User: The target is the cobalamin biosynthesis protein CbiX from Betaproteobacteria: MNAILFFCHGSRDPQWRVPFEQILADFRSMHVTKLAELAFLEFMTPEFDPAVESLITQGATSIRVIPLFLAQGAHTRRDLGDLLEAASLTHPNVRFSVAPAIGEIDSIRSAISSWVAGQV

The starting design is a 67-residue minibinder: SSLEAGASEEDLAKVRRLRERIADIEERIKNAEDEEEKEIREGMKKRLERALEKLQERIMEKAAKQQ

How does it sit?

Advisor: Its second and third helices lie against a mostly helical stretch of the target. Binder Arg17, Arg21 and Arg28 form salt bridges with target Glu85, Asp82 and Asp79. Binder Lys14 and Leu18 rest on target Leu89, binder Met44 on Leu83, and binder Arg58 on Pro92. All structures and binding outcomes here come from computation, not measurement.

User: What happens with Leu18 to Gly and Leu55 to Phe in the binder?

Advisor: This variant ranks higher and becomes the parent, the design that new mutations build on. Position 18 gives up its packing on target Leu89, while Phe55, in the third helix, settles against that leucine, which Leu55 only grazed. The ring may cover this hydrophobic spot better, though the two mutations share the credit.

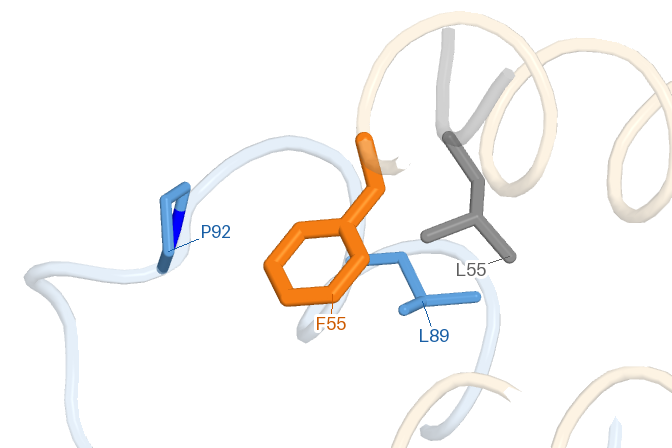
Leu55 to Phe near target Leu89 and Pro92, with the old side chain gray, the new one orange and target residues blue. Throughout, dashed lines are the polar contacts of just the one model drawn; some don't hold up in repeat predictions, and the text doesn't count them.

User: What about Arg21 to Tyr with Lys54 to His?

Advisor: Predicted affinity is about the same, so the parent stays. Tyr21 keeps the arginine's packing on target Gly81 and Glu85 but loses the salt bridge to Asp82. Neither residue at binder position 54 makes steady contact. That salt bridge appears replaceable.

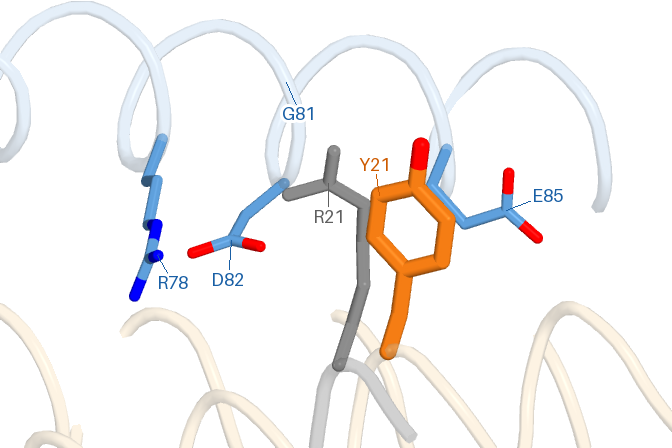
Arg21 to Tyr beside target Arg78, Gly81, Asp82 and Glu85.

User: And Arg21 to Tyr, Arg47 to Lys and Lys54 to His together?

Advisor: The variant ranks far higher, and all three mutations carry forward. Lys47 keeps the arginine's salt bridge to target Asp49 and adds packing on Ala86. Tyr21 now lies on target Asp82 and Glu85, and the backbone of binder Gly18 hydrogen-bonds to Glu85. Only Lys47 distinguishes this from the previous variant, so it makes the difference in this background. Its slimmer tip may let the helices seat better.

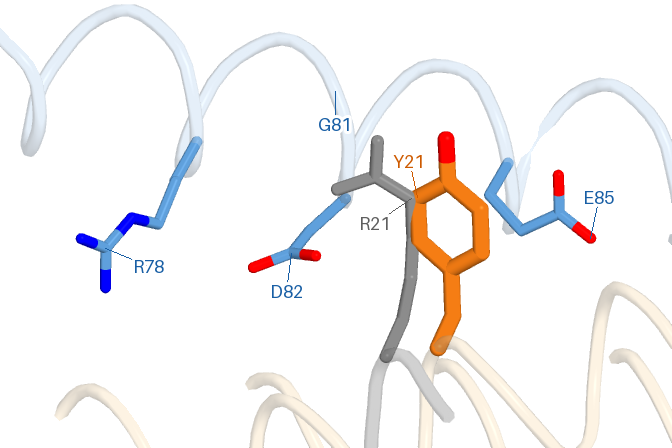
Arg21 to Tyr with target Arg78, Gly81, Asp82 and Glu85.

User: How do Arg28 to Lys and Leu52 to Gly fare?

Advisor: They are predicted to diminish binding sharply, and no reliable complex emerges. In the parent, Arg28 bridges to target Asp82 and lies against Arg78 despite their like charge, while Leu52 packs on target Leu89. Lysine lacks arginine's broad hydrogen-bonding group, and glycine removes a hydrophobic side chain and tends to loosen helices. Either could be responsible.

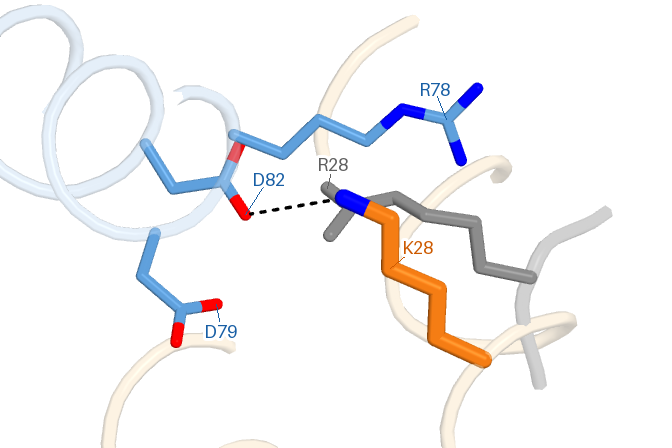
Arg28 to Lys near target Arg78, Asp79 and Asp82.

User: What of Arg17 to Asn with Ala51 to Arg?

Advisor: Predicted affinity is far lower, with no dependable placement for the binder. Arg17 pairs with target Glu85 in the parent, which a short, neutral asparagine cannot do in the same way. Ala51 fits against target Ala86 and Leu89, where arginine is probably too bulky. The two effects cannot be separated.

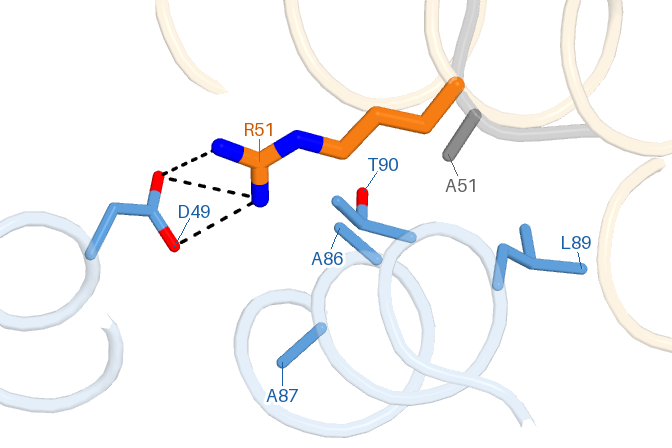
Ala51 to Arg among target Asp49, Ala86, Ala87, Leu89 and Thr90.

User: How about Glu26 to Gln and Arg58 to Ile?

Advisor: This pair is predicted to boost binding and joins the parent. Ile58 gives up the arginine's hydrogen bonds to the backbone of target Leu89 and Thr90 but still packs on Pro92, a natural partner for a nonpolar side chain. Binder His54 now bonds to the Thr90 backbone, and binder Lys14 reaches target Ser88 and Leu89. Position 26 has no steady contact, so Ile58 is the likelier cause, though it is not tested alone.

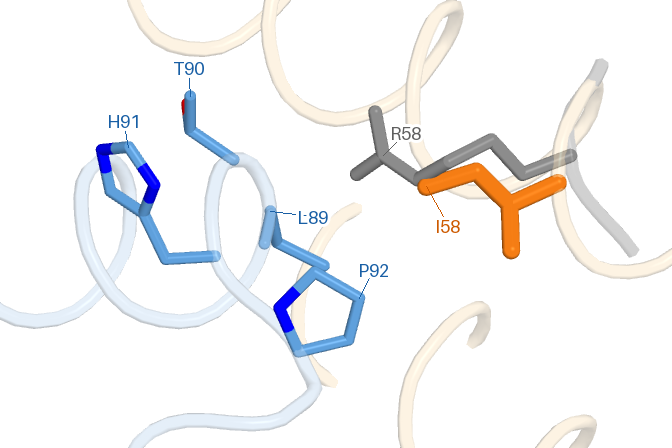
Arg58 to Ile beside target Leu89, Thr90, His91 and Pro92.

User: What do Ile29 to Val and Glu37 to Met do?

Advisor: The variant ranks far lower. Position 29 has no lasting target contact either way, and position 37 merely trades a brush with target His75 for one with Asp79. Elsewhere, binder Lys14 loses target Ser88 and Leu89, and binder Met44 leaves Asp82, while salt bridges form to target Arg78 and Asp79. The binder seems to shift, but the mutated residues' contacts do not explain why.

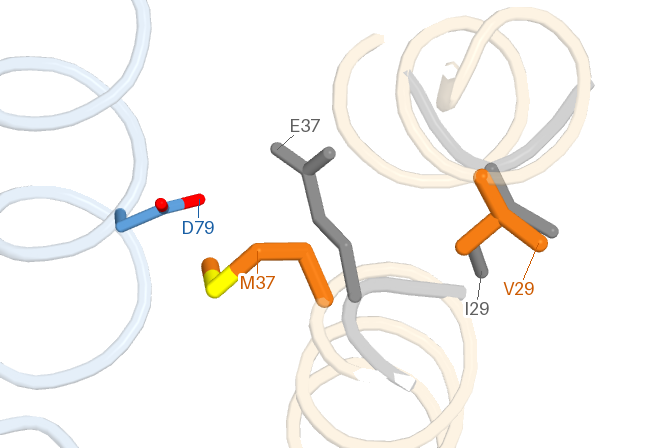
Glu37 to Met and Ile29 to Val near target Asp79, with the old binder laid onto the new pose.

User: And Asp24 to Gly with Ile25 to Ala?

Advisor: The ranking is essentially unchanged, and the parent is kept. Asp24 has no steady target partner, and Ile25 only skims target Asp82, so trimming them removes little from the interface. Binder Arg41 gains a salt bridge to target Asp79, with no net benefit.

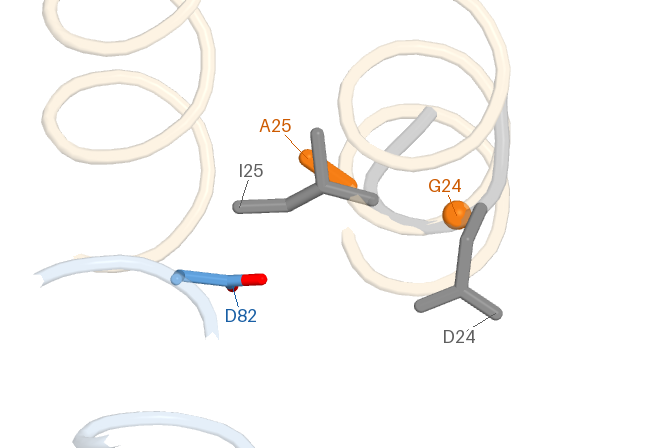
Ile25 to Ala and Asp24 to Gly near target Asp82.

User: What about Lys30 to Gln and Ile40 to Ala?

Advisor: Predicted affinity holds level, so neither is adopted. Neither position holds on to the target before or after. Ile40 packs on target Glu42 and Phe43 in the starting design, but those contacts are already gone in the parent.

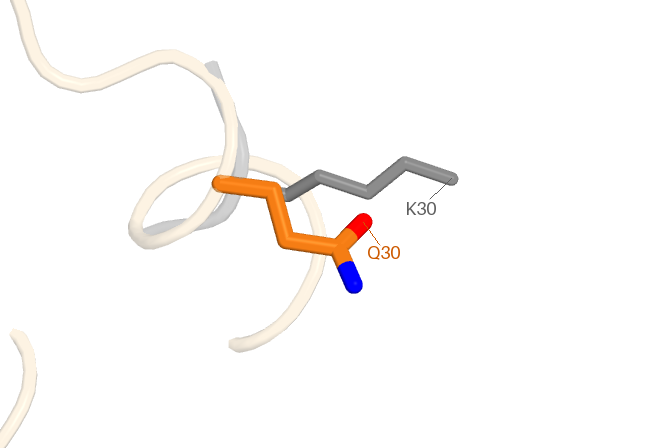
Lys30 to Gln, with no target residue close enough to draw.

User: How does Tyr21 to His with Ile25 to Lys turn out?

Advisor: It ranks much lower, and the prediction finds no trustworthy pose. The parent's Tyr21 lies across target Asp82 and Glu85, which the smaller histidine ring may cover less well. Lys25 might seem a good match for target Asp82, but it could crowd binder Arg28, which already pairs there. Both explanations are tentative.

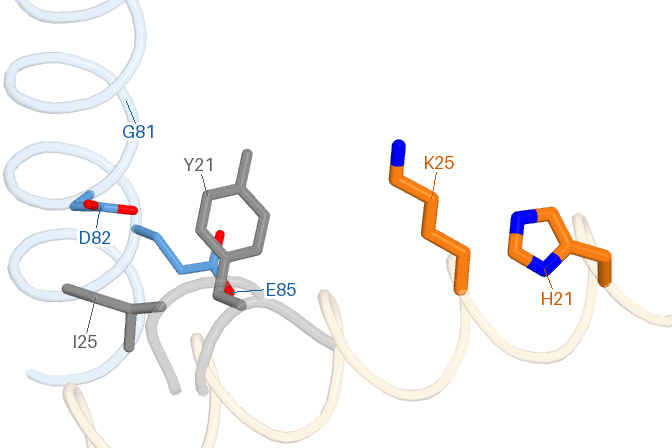
Tyr21 to His and Ile25 to Lys near target Gly81, Asp82 and Glu85, with the variant laid onto the parent's pose.

User: And Ser2 to Asn with Glu20 to Arg?

Advisor: No real change in binding is predicted, and the parent remains. Position 2, in the first helix, and position 20, in the second, stay clear of the target. Added positive charge apparently does little without an acidic partner.

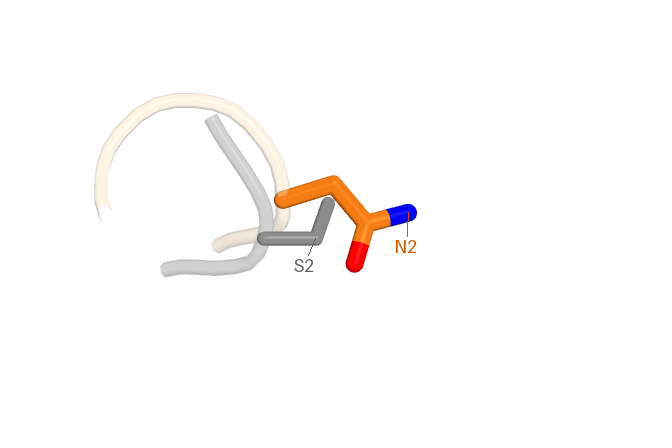
Ser2 to Asn, with no target residue near enough to show.

User: What comes of Ile25 to His and Leu52 to Phe?

Advisor: Predicted affinity drops steeply. His25 gains a hydrogen bond and packing with target Asp82, and Phe52 still meets target Leu89, as the leucine did. However, binder Lys14 loses its bond to target Ser88, and binder Lys47 its packing on Asp49. One or both rings may push the helices out of their best fit.

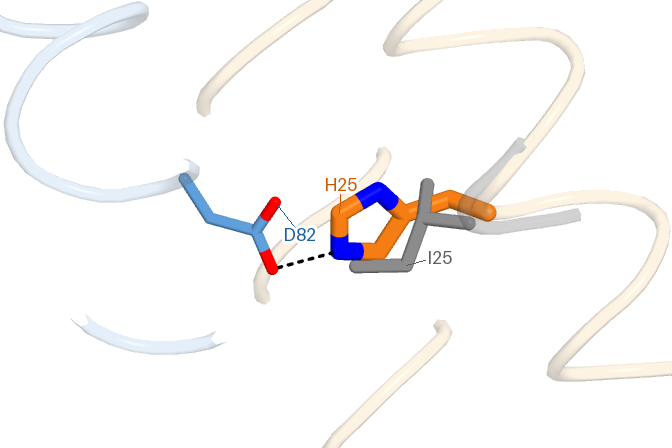
Ile25 to His beside target Asp82.

User: What about Arg28 to Lys with Lys47 to Leu?

Advisor: The variant ranks far below the parent, with no convincing bound arrangement. Leucine cannot make Lys47's salt bridge to target Asp49, and Lys28 may not reproduce the arginine's hold on target Asp82. Lys28 has now appeared twice with a large drop, but each time beside another plausible cause.

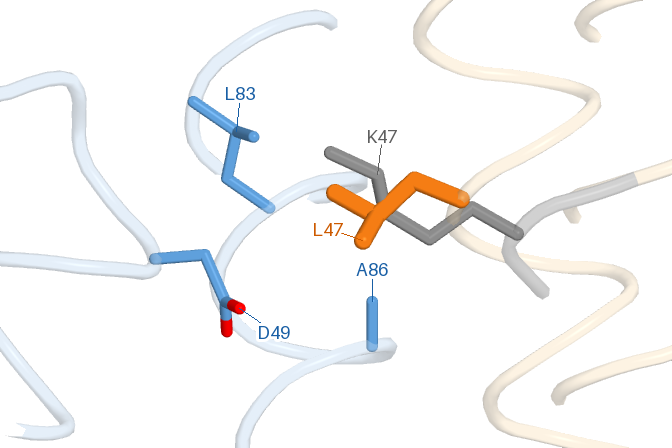
Lys47 to Leu near target Asp49, Leu83 and Ala86.

User: How do Arg41 to Lys and Phe55 to Tyr compare?

Advisor: They rank about level with the parent, which stays. Tyr55 packs on target Leu89 and Pro92 just as phenylalanine does, suggesting that the ring matters and the hydroxyl is tolerated. Position 41 keeps its positive charge and its faint touch on target His75.

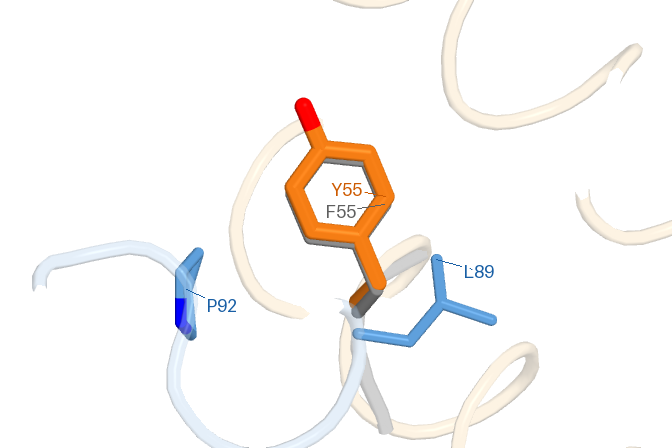
Phe55 to Tyr beside target Leu89 and Pro92.

User: And Arg41 to Gln with Phe55 to Asn?

Advisor: These are predicted to diminish binding greatly. Asn55 still touches target Leu89 and hydrogen-bonds to its backbone, but loses Pro92. Position 41 remains marginal, now grazing target Arg78. Binder Tyr21 gains hydrogen bonds to target Gly81 and Asp82, while binder Arg17's packing and Gly18's bond on Glu85 disappear. Losing the ring is the likelier cause, since a small polar group covers a hydrophobic patch poorly, though Gln41 may contribute.

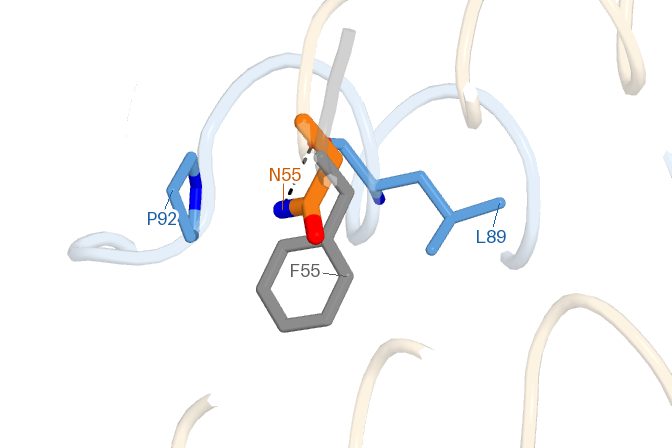
Phe55 to Asn beside target Leu89 and Pro92.

User: What happens with Arg17 to Phe, Arg28 to Met and Glu37 to Lys?

Advisor: Predicted affinity is much lower, and the binder's position is uncertain. Neutral side chains replace the arginines that pair with target Glu85 and Asp82, while Glu37 only brushes target His75 in the parent. Losing those salt bridges is a plausible explanation, but no mutation is isolated.

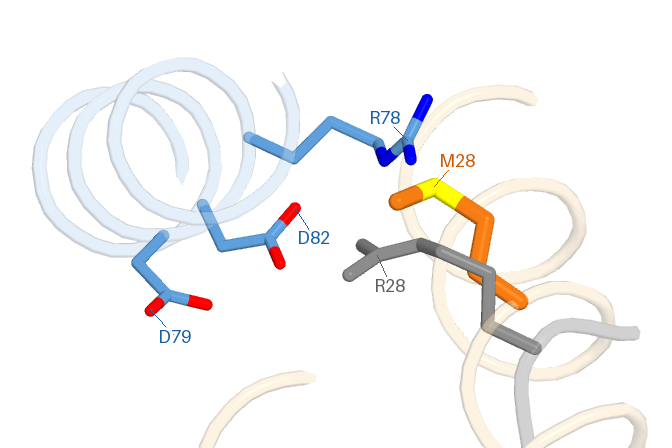
Arg28 to Met near target Arg78, Asp79 and Asp82, with the variant laid onto the parent's pose.

User: Which design is best overall, and what does this target want?

Advisor: The best carries Gly18, Tyr21, Gln26, Lys47, His54, Phe55 and Ile58. It ranks far higher than the start, with a confidently predicted interface: SSLEAGASEEDLAKVRRGREYIADIQERIKNAEDEEEKEIREGMKKKLERALEHFQEIIMEKAAKQQ

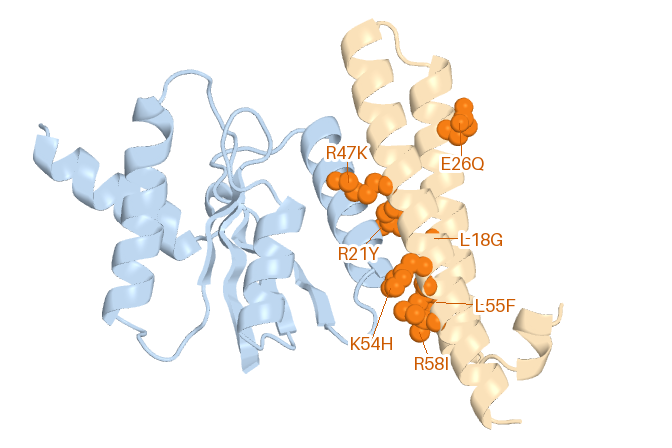
The final complex, with the target pale blue, the binder pale orange and side chains that differ from the start as orange spheres.

The predictions favor nonpolar cover for target Ala86, Leu89 and Pro92, provided in the binder by a small Ala51, Leu52, Phe or Tyr at 55, and Ile58. Around that patch, binder Lys14 and His54 hydrogen-bond to target Ser88 and Thr90.

They also favor well-placed positive charges: binder Arg17 for target Glu85, Arg28 for Asp82, and lysine over arginine at 47 for Asp49. Binder Gly18, Tyr21, Met44 and Leu48 complete the fit along the target's helix. Binder positions 2, 20, 24, 30 and 40 appear tolerant.

The predictions argue against replacing those charged residues, putting a small polar group at 55, adding bulk at 51 or 52, or placing Lys or His at 25. Glycine at 52, His21, and Val29 with Met37 also appear only in variants that rank far lower. These cautions all rest on combined mutations, so blame for any one remains an inference.